Antibody substitutions against a DUF1795 domain-containing protein

The surface this antibody covers is made of a helix, several strands and the loops around them, and it mixes hydrophobic side chains with polar and charged ones. It belongs to a DUF1795 domain-containing protein from Bacillaceae, and the sequence shown may be one domain of that protein. The binder is an Fv, the paired variable domains of a heavy and a light chain. Nothing here is measured: all structures and outcomes come from a predictive model.

Target sequence: MLDEVDRTNFNVLVESLPEEMTLDEYISLATSNTGFEYLSNENYTVDGQEWNEVVSLNHQEGTKLNQRTFMIGTDVYIFSYASLPENYDKHIEVFESITDSVAIQ

Starting antibody: VH: EVQLVESGGGLVQPGGSLRLSCAASGFTYFGNGMHWVRQAPGKGLEWVGALYGSGTTEYNSNLKSRFTISRDTSKNTVYLQMNSLRAEDTAVYYCARRTLWGPYYNLAYWGQGTLVTVSS VL: DIQMTQSPSSLSASVGDRVTITCRASESIRHALSWYQQKPGKAPKLLIYNAIFLRSGVPSRFSGSGSGTDFTLTISSLQPEDFATYYCKQDYDNPPTFGQGTKVEIK

Structure prediction before any mutation:
Amino acid sequence: MLDEVDRTNFNVLVESLPEEMTLDEYISLATSNTGFEYLSNENYTVDGQEWNEVVSLNHQEGTKLNQRTFMIGTDVYIFSYASLPENYDKHIEVFESITDSVAIQ
Amino acid sequence: EVQLVESGGGLVQPGGSLRLSCAASGFTYFGNGMHWVRQAPGKGLEWVGALYGSGTTEYNSNLKSRFTISRDTSKNTVYLQMNSLRAEDTAVYYCARRTLWGPYYNLAYWGQGTLVTVSS
Amino acid sequence: DIQMTQSPSSLSASVGDRVTITCRASESIRHALSWYQQKPGKAPKLLIYNAIFLRSGVPSRFSGSGSGTDFTLTISSLQPEDFATYYCKQDYDNPPTFGQGTKVEIK
Repeated sequence: MLDEVDRTNFNVLVESLPEEMTLDEYISLATSNTGFEYLSNENYTVDGQEWNEVVSLNHQEGTKLNQRTFMIGTDVYIFSYASLPENYDKHIEVFESITDSVAIQ
Repeated sequence: EVQLVESGGGLVQPGGSLRLSCAASGFTYFGNGMHWVRQAPGKGLEWVGALYGSGTTEYNSNLKSRFTISRDTSKNTVYLQMNSLRAEDTAVYYCARRTLWGPYYNLAYWGQGTLVTVSS
Repeated sequence: DIQMTQSPSSLSASVGDRVTITCRASESIRHALSWYQQKPGKAPKLLIYNAIFLRSGVPSRFSGSGSGTDFTLTISSLQPEDFATYYCKQDYDNPPTFGQGTKVEIK
């Protein structure tokens, strides 16, 4: 997926909240004060699980991001794809395929 | 695993210069900015500055611009050049990096630190 | 610069106690606040960011609250490994600034 000069990055982060909140509430807080330019923000469903996708530009780092998020209780799972804007399209379909294939137990 | 390793600390005379290095490995290198934070012995933490993926730098203006941050992307390494060093610059210097998510300055990954001692 | 003031400067508590540390910003930073734990001789460890988001791997007994200028870190049931100095940091504006620290001592 990554090569040395491509600078494309994929990661997964798990966060725990002090109390339950809706996905929309979480995304509103998580996208506040980032300094990012948000290109899209949409909810969608895979196999009965609600997800959110945000696409953004981080002008400070010079990257374009796609972040896909779902919640189980107070646990939040964030899948992040970041790349140089010119490289975004090279690997985004792999990221989408991986996140669309996530099995929730 | 994400790892940040600082090096280059040591003893230096007042008025001298020193260059610190921060080598990064794991998922958090490339495209993410690198921050420097220092801590004088027995004191609190002070943000020094950052070099971001875009090439943009920011510095704590309270340090009077004696510090310069640069990078060698071929080595995944960020440098802190410190000039005109003073006794109050004695500190452990940490490099740190944020996650991809959240505010710019939330520092999720930290190195072990490198000690700089400025004395005669 | 945005000044961050922590209270108390130090405290002593017993295992199992609920501990509350406060952090006040000199002007609104909205939700852009992080909390760090630092043990002697170690680098700081990020616990909470954006005021309330608990970092992966941090025990659930830690929680954050607040917005604007007034923020709180709570340890719901203090454990022996929670002996450390805790710092808040505003992530809103340049330079990002830390509070002076709160030392938590276990009796």

Numbering runs sequentially along each chain, without an antibody numbering scheme. Antibody residues are marked heavy or light, and all others belong to the target. Each variant is compared with the parent sequence, meaning the best design up to that point.

1. What does heavy R98→I, in CDR-H3, do? Predicted affinity is about the same, and the parent sequence stays. The arginine only grazes target F36 and N58, while the isoleucine grazes E61 in a shifted pose. Heavy W101 gives up its hydrogen bond to Y26 and its packing against A30 and Q67. It instead rests on N11 and bonds through its backbone to S80, as heavy P103 settles against A30. The gains and losses may roughly cancel.

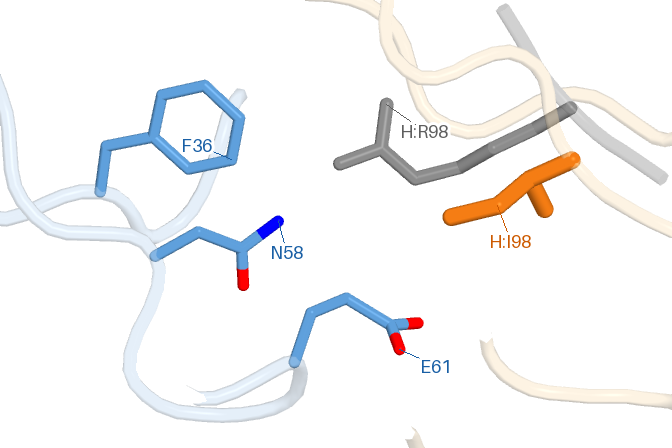
Heavy R98→I near target F36, N58 and E61, with the old side chain in gray, the new one in orange and target residues in blue. In every panel, a dashed line is a polar contact in that particular model; the text follows the consensus of the predictions, so the two can differ.

2. How does heavy T56→I fare in CDR-H2? It outperforms the parent sequence in silico and is carried forward. The threonine has no consistent contact, and the isoleucine just reaches target H59. A larger nonpolar side chain may suit the edge of this loop. The contacts explain little, however, since the new one is faint and heavy Y104 loses a hydrogen bond to the G35 backbone.

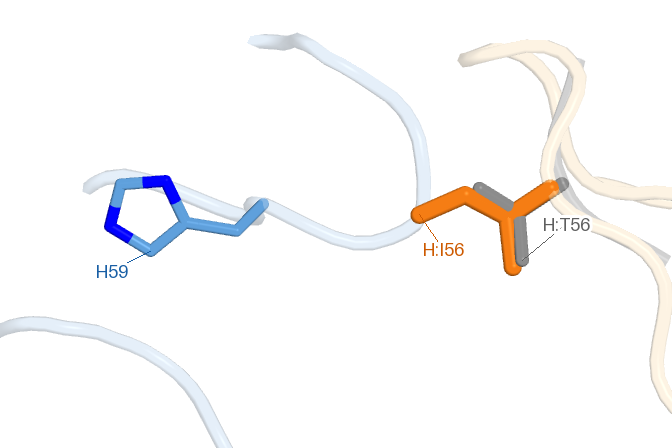
Heavy T56→I beside target H59.

3. What follows from heavy F30→N in CDR-H1? Computed binding is essentially unchanged, so the substitution is not kept. The phenylalanine lies against target N9, whereas the small, polar asparagine finds no lasting partner. Heavy W101 picks up a contact with N9, which may compensate, or the ring may contribute little in the first place.

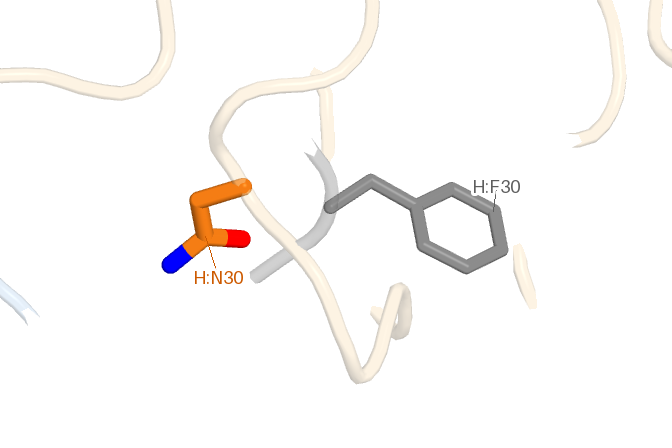
Heavy F30→N, with the old binder superimposed on the new pose and no target residue near enough to draw.

4. What happens with heavy N32→E/Y52→H/W101→N, one substitution in each heavy CDR? This variant is a far poorer predicted binder and is discarded. In the parent sequence, heavy N32 brushes target E61 and heavy Y52 lies against Q60 and E61. Heavy W101 hydrogen-bonds to Y26 and nestles among Y26, I27, A30, Q67 and I78. The variant has no reliable pose, so its contacts cannot be read. Asparagine cannot fill the space of a tryptophan, and a new glutamate could repel E61, but no single substitution can be assigned the loss.

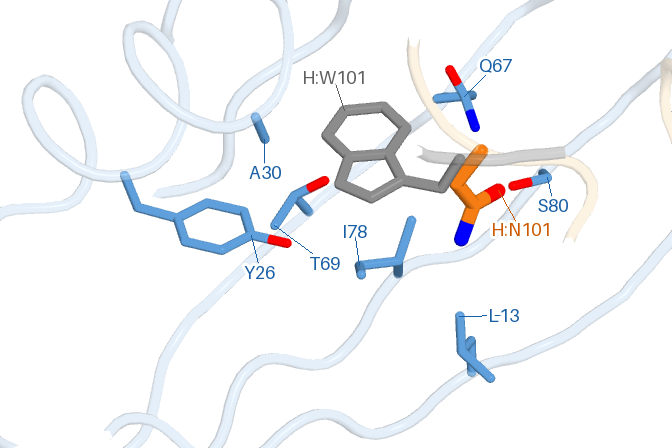
Heavy W101→N, superimposed on the earlier pose, among target L13, Y26, A30, Q67, T69, I78 and S80.

5. What is the effect of adding one methyl group to CDR-H1 with heavy G33→A? Predicted affinity falls, and glycine stays. Both residues form a backbone hydrogen bond to target E61, and the variant even adds packing between heavy S54 and Q60, so the contacts do not account for the drop. The methyl may crowd the loop or disfavor a backbone shape that glycine adopts easily.

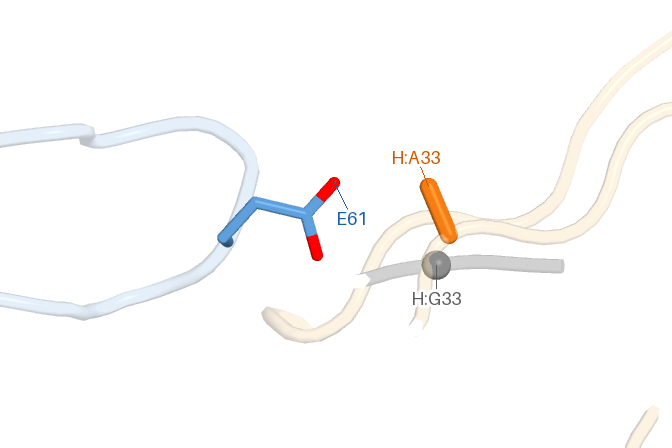
Heavy G33→A beside target E61.

6. Where does heavy Y29→E, also in CDR-H1, leave the design? It is level with the parent sequence by the score and is not adopted. Tyrosine and glutamate both rest against target R7. An acid beside an arginine might seem attractive, but no salt bridge appears, and charges at an exposed edge are often well satisfied by water.

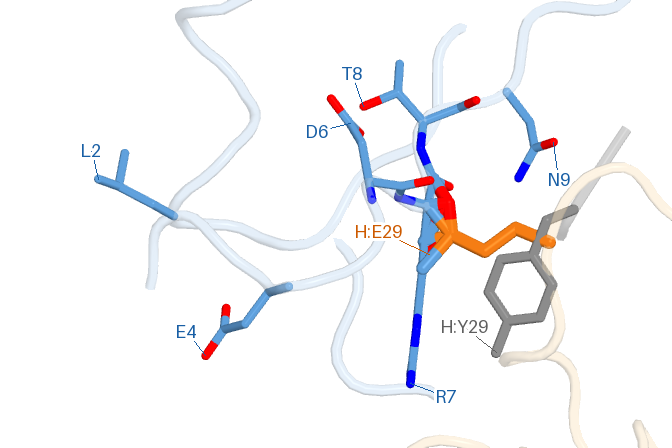
Heavy Y29→E with target R7 and nearby E4, D6, T8 and N9.

7. How does heavy Y29→F/G33→A perform together with light L54→I in CDR-L2? The combination underperforms in silico and is dropped. Heavy F29 does not keep the tyrosine's contact with target R7. Heavy A33 still bonds to E61, but heavy Y52 no longer packs there. Light L54 lies against S16 and shares a backbone hydrogen bond with it, while isoleucine, branched closer to the backbone, only skims it. Heavy G33→A is unfavorable alone and may contribute here, but the three effects cannot be separated.

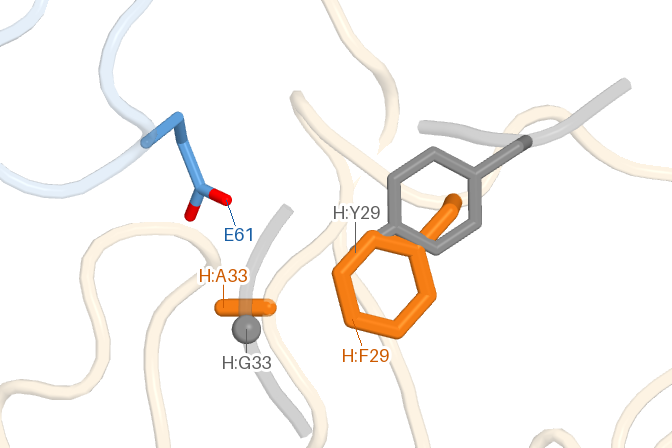
Heavy Y29→F/G33→A near target E61, with the old binder superimposed on the new pose.

8. And heavy Y29→F by itself? Computed binding goes up, making this the new parent sequence. Without its hydroxyl, the ring packs against target N9 instead of R7. Heavy L100 also gains packing on A82, and light S56 forms a backbone-to-backbone hydrogen bond with V14. The less polar ring may let the antibody sit better along the strands. The result also suggests that the previous variant's loss comes from its other substitutions or from their combination.

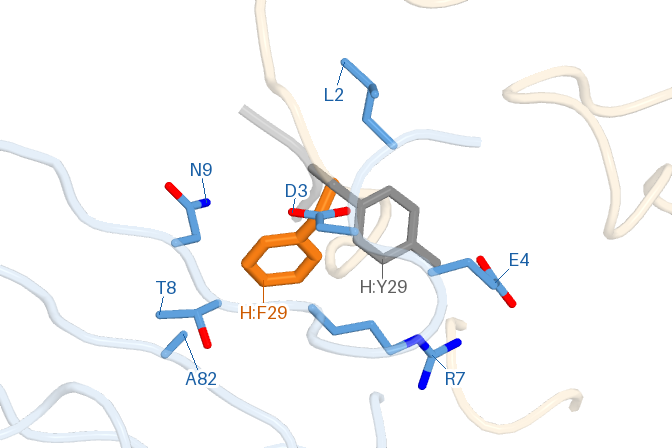
Heavy Y29→F with target E4, R7, T8, N9 and A82.

9. What comes of heavy T28→P/P103→G with light N94→S, in CDR-H1, CDR-H3 and CDR-L3 respectively? The variant is inferior by the score, and the parent sequence stands. Heavy P28 brushes target N9 where threonine has no regular contact. Heavy 103 only grazes N33 as either residue, and light 94 holds no contact in either form. Farther away, the backbone bond between light S56 and V14 disappears. Adding proline to one loop and removing it from another could alter their shapes, though no individual cause is isolated.

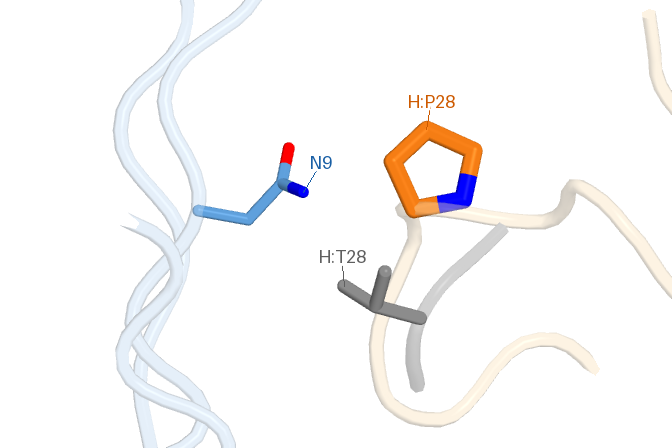
Heavy T28→P near target N9, with the old binder superimposed on the new pose.

10. What does light F53→I do in CDR-L2? It yields a better predicted binder and joins the parent sequence. The phenylalanine spreads across target E15, L17, Y26, L29 and A30, while isoleucine keeps only E15, Y26 and L29. Elsewhere, heavy R98 gains a hydrogen bond to the T34 backbone, heavy F30 packs on A82 and heavy S54 on Q60, although heavy Y104 loses its packing on G35. A smaller side chain between strand and helix may allow the rest of the antibody to seat more closely.

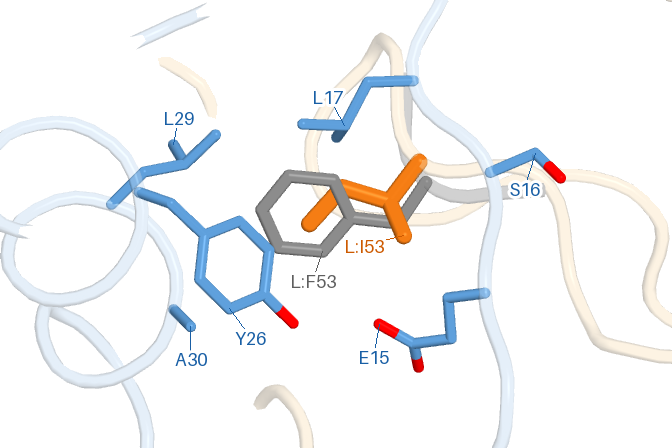
Light F53→I among target E15, S16, L17, Y26, L29 and A30.

11. How does the current design respond to heavy F30→S? Predicted affinity holds about steady, and phenylalanine is retained. The ring now touches target R7, T63, A82, S83 and L84, whereas serine merely skims R7 and E61. Heavy W101 gains packing on T31, and heavy S54 loses it on Q60. With two small polar replacements tolerated, this ring appears dispensable despite its many neighbors.

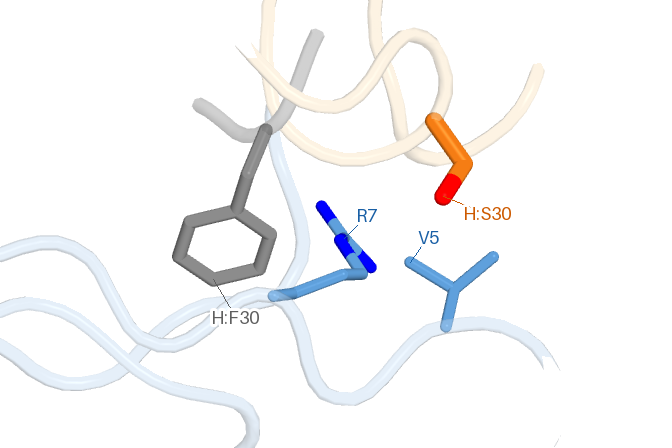
Heavy F30→S near target V5 and R7, with the old binder superimposed on the new pose.

12. What results from heavy P103→Y in CDR-H3? Computed binding goes down, so proline remains. The proline lies lightly against target N33 and T34. Tyrosine packs on S32 and N33 and hydrogen-bonds to S32, and heavy G102 gains a backbone bond with A30. However, the backbones of heavy Y104 and light D91 both lose their hydrogen bonds with N33. Proline may hold the loop in a shape that supports those bonds, and the new contacts apparently do not repay their loss.

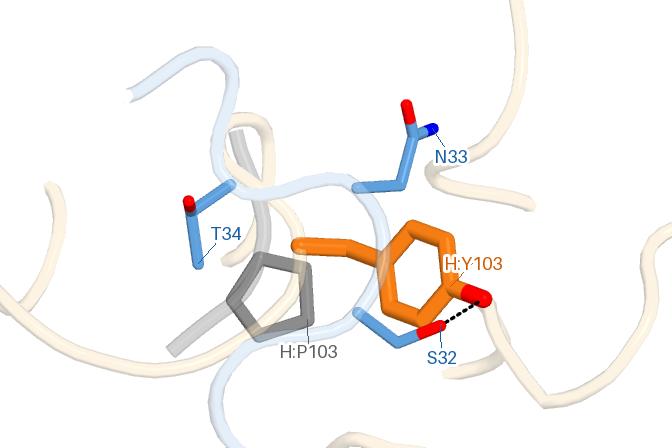
Heavy P103→Y beside target S32, N33 and T34.

13. What about heavy Y104→H at the next position? It is superior by the score and becomes part of the parent sequence. Histidine preserves both the backbone bond with target N33 and the hydrogen bond to Q60. The tyrosine's packing on Q60 goes, and heavy I56 packs there instead. A compact polar ring may suit this spot because it keeps the bonds while leaving more room around Q60.

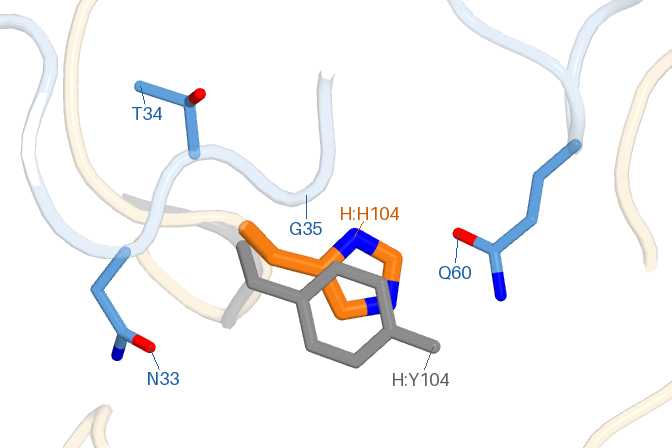
Heavy Y104→H with target N33, T34, G35 and Q60.

14. How does light Y49→L/I53→S/S56→H fare, with one framework substitution and two in CDR-L2? Predicted affinity rises, and all three are carried forward. Light Y49 packs on and hydrogen-bonds to target E15, which leucine scarcely reaches. Light S53 now supplies a hydrogen bond to E15 and still packs against it, though it lacks the isoleucine's contact with L29. Light H56 bonds backbone to backbone with V14 and adds packing that serine does not provide. Heavy T99 gains contact with L13, while light N50 loses its bond to the L29 backbone. Smaller side chains around E15 may permit a closer fit to this strand, but the credit belongs to the set.

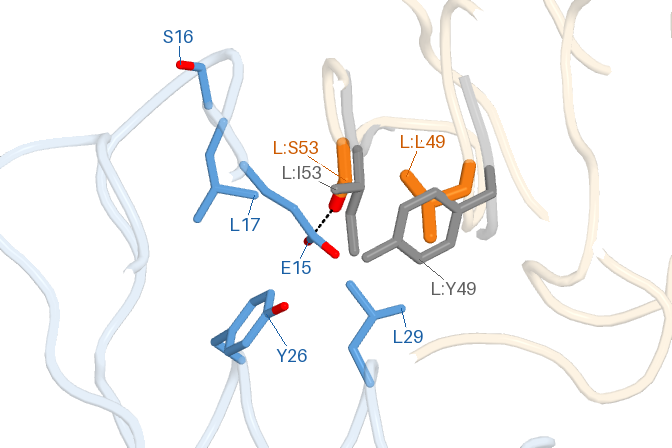
Light Y49→L/I53→S among target E15, S16, L17, Y26 and L29.

15. What does heavy F27→L do in CDR-H1? In silico it performs about as well as the parent sequence, which is kept. Phenylalanine only brushes target N9 and F10, and leucine makes no persistent contact. Such marginal contacts probably leave little to lose.

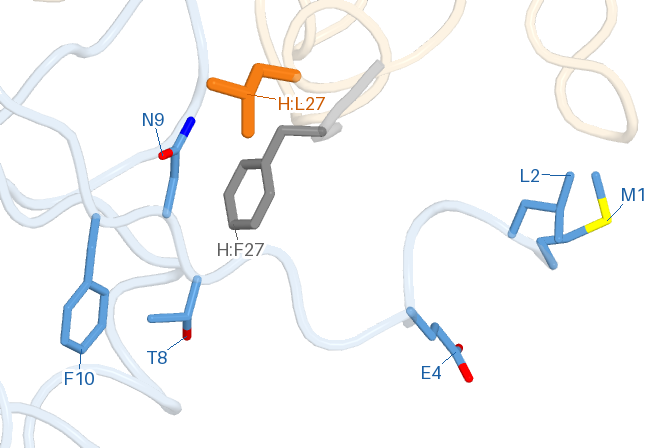
Heavy F27→L near target L2, E4, T8, N9 and F10.

16. What follows from heavy L100→G in CDR-H3? Computed binding goes down sharply, and leucine stays. Its side chain packs against L65 and S80 on the target's strands, and its backbone hydrogen-bonds to Q67. Glycine loses these interactions and only grazes F36 and L65. Heavy R98 also loses its bond to T34, and heavy I56 its packing on Q60. A backbone bond from heavy S54 to E61 and packing of light L49 on E15 appear in exchange. Removing the side chain probably leaves a hydrophobic gap and loosens the loop.

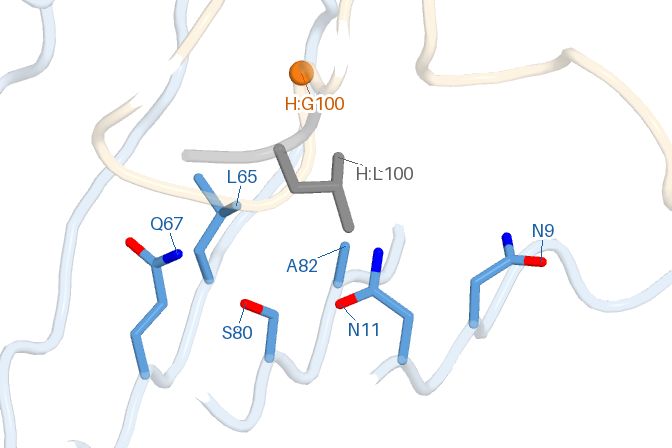
Heavy L100→G with target N9, N11, L65, Q67, S80 and A82.

17. How does heavy F27→H compare? Predicted affinity shows no clear change, and the substitution is not taken up. The faint contacts with target N9 and F10 give way to an equally faint one with E4. Since leucine and histidine are both tolerated, this position seems to matter little to the interface.

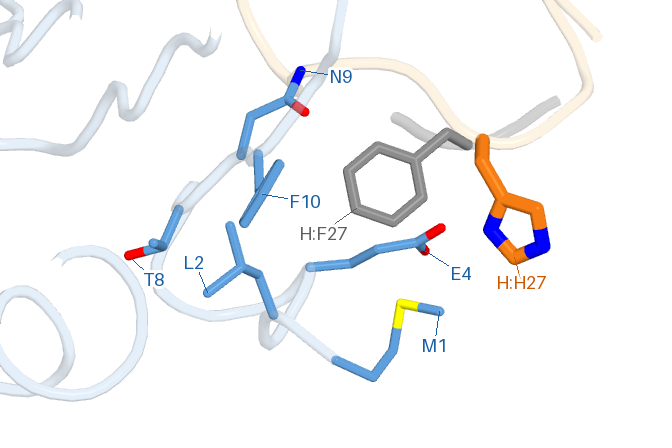
Heavy F27→H near target L2, E4, T8, N9 and F10.

The best design overall is variant 14. Relative to the start, it carries heavy Y29→F/T56→I/Y104→H and light Y49→L/F53→S/S56→H. It is a far better predicted binder than the starting antibody, and its interface is modelled with confidence.

Final antibody: VH: EVQLVESGGGLVQPGGSLRLSCAASGFTFFGNGMHWVRQAPGKGLEWVGALYGSGITEYNSNLKSRFTISRDTSKNTVYLQMNSLRAEDTAVYYCARRTLWGPHYNLAYWGQGTLVTVSS VL: DIQMTQSPSSLSASVGDRVTITCRASESIRHALSWYQQKPGKAPKLLILNAISLRHGVPSRFSGSGSGTDFTLTISSLQPEDFATYYCKQDYDNPPTFGQGTKVEIK

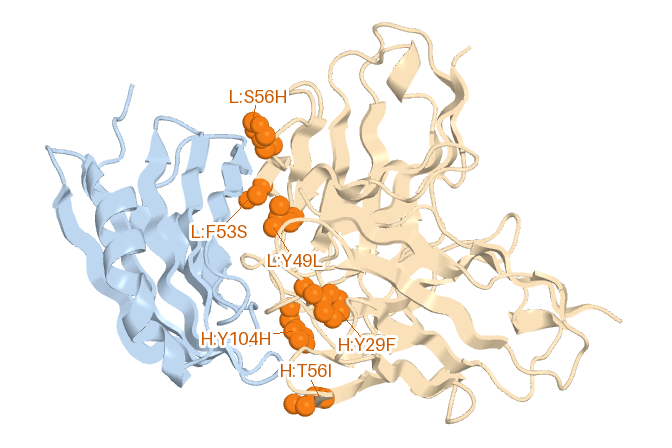
The whole final complex, with the target in pale blue, the binder in pale orange and the side chains that differ from the start as orange spheres.

Against this target, the predictions favor a hydrophobic CDR-H3 core between the helix and the strands. Heavy L100, packed on L65 and S80, has the clearest support. Heavy W101 fills the neighboring space among Y26, I27, A30, T31, Q67 and I78, although it is never replaced alone. Next to this core, the preferred residues are proline at heavy 103 and a compact polar histidine at heavy 104, which bonds to N33 and Q60.

At the loop bearing Q60 and E61, the favored arrangement has glycine at heavy 33, packing from heavy Y52 and I56, and hydrogen bonds from heavy G53 and S54. Along the strand from V14 to S16, it has backbone bonds from light L54 and H56. Light 53 does better with something smaller than phenylalanine, and serine bonding to E15 works in the company of light L49 and H56. At the rim, phenylalanine is preferred at heavy 29, while heavy 27 and 30 tolerate the replacements tried.

The predictions argue against stripping the side chain from heavy 100, adding even a methyl at heavy 33, placing tyrosine at heavy 103, or replacing heavy N32, Y52 and W101 together as tried here. They favor keeping the hydrophobic core and the backbone hydrogen bonds intact over simply adding contacts.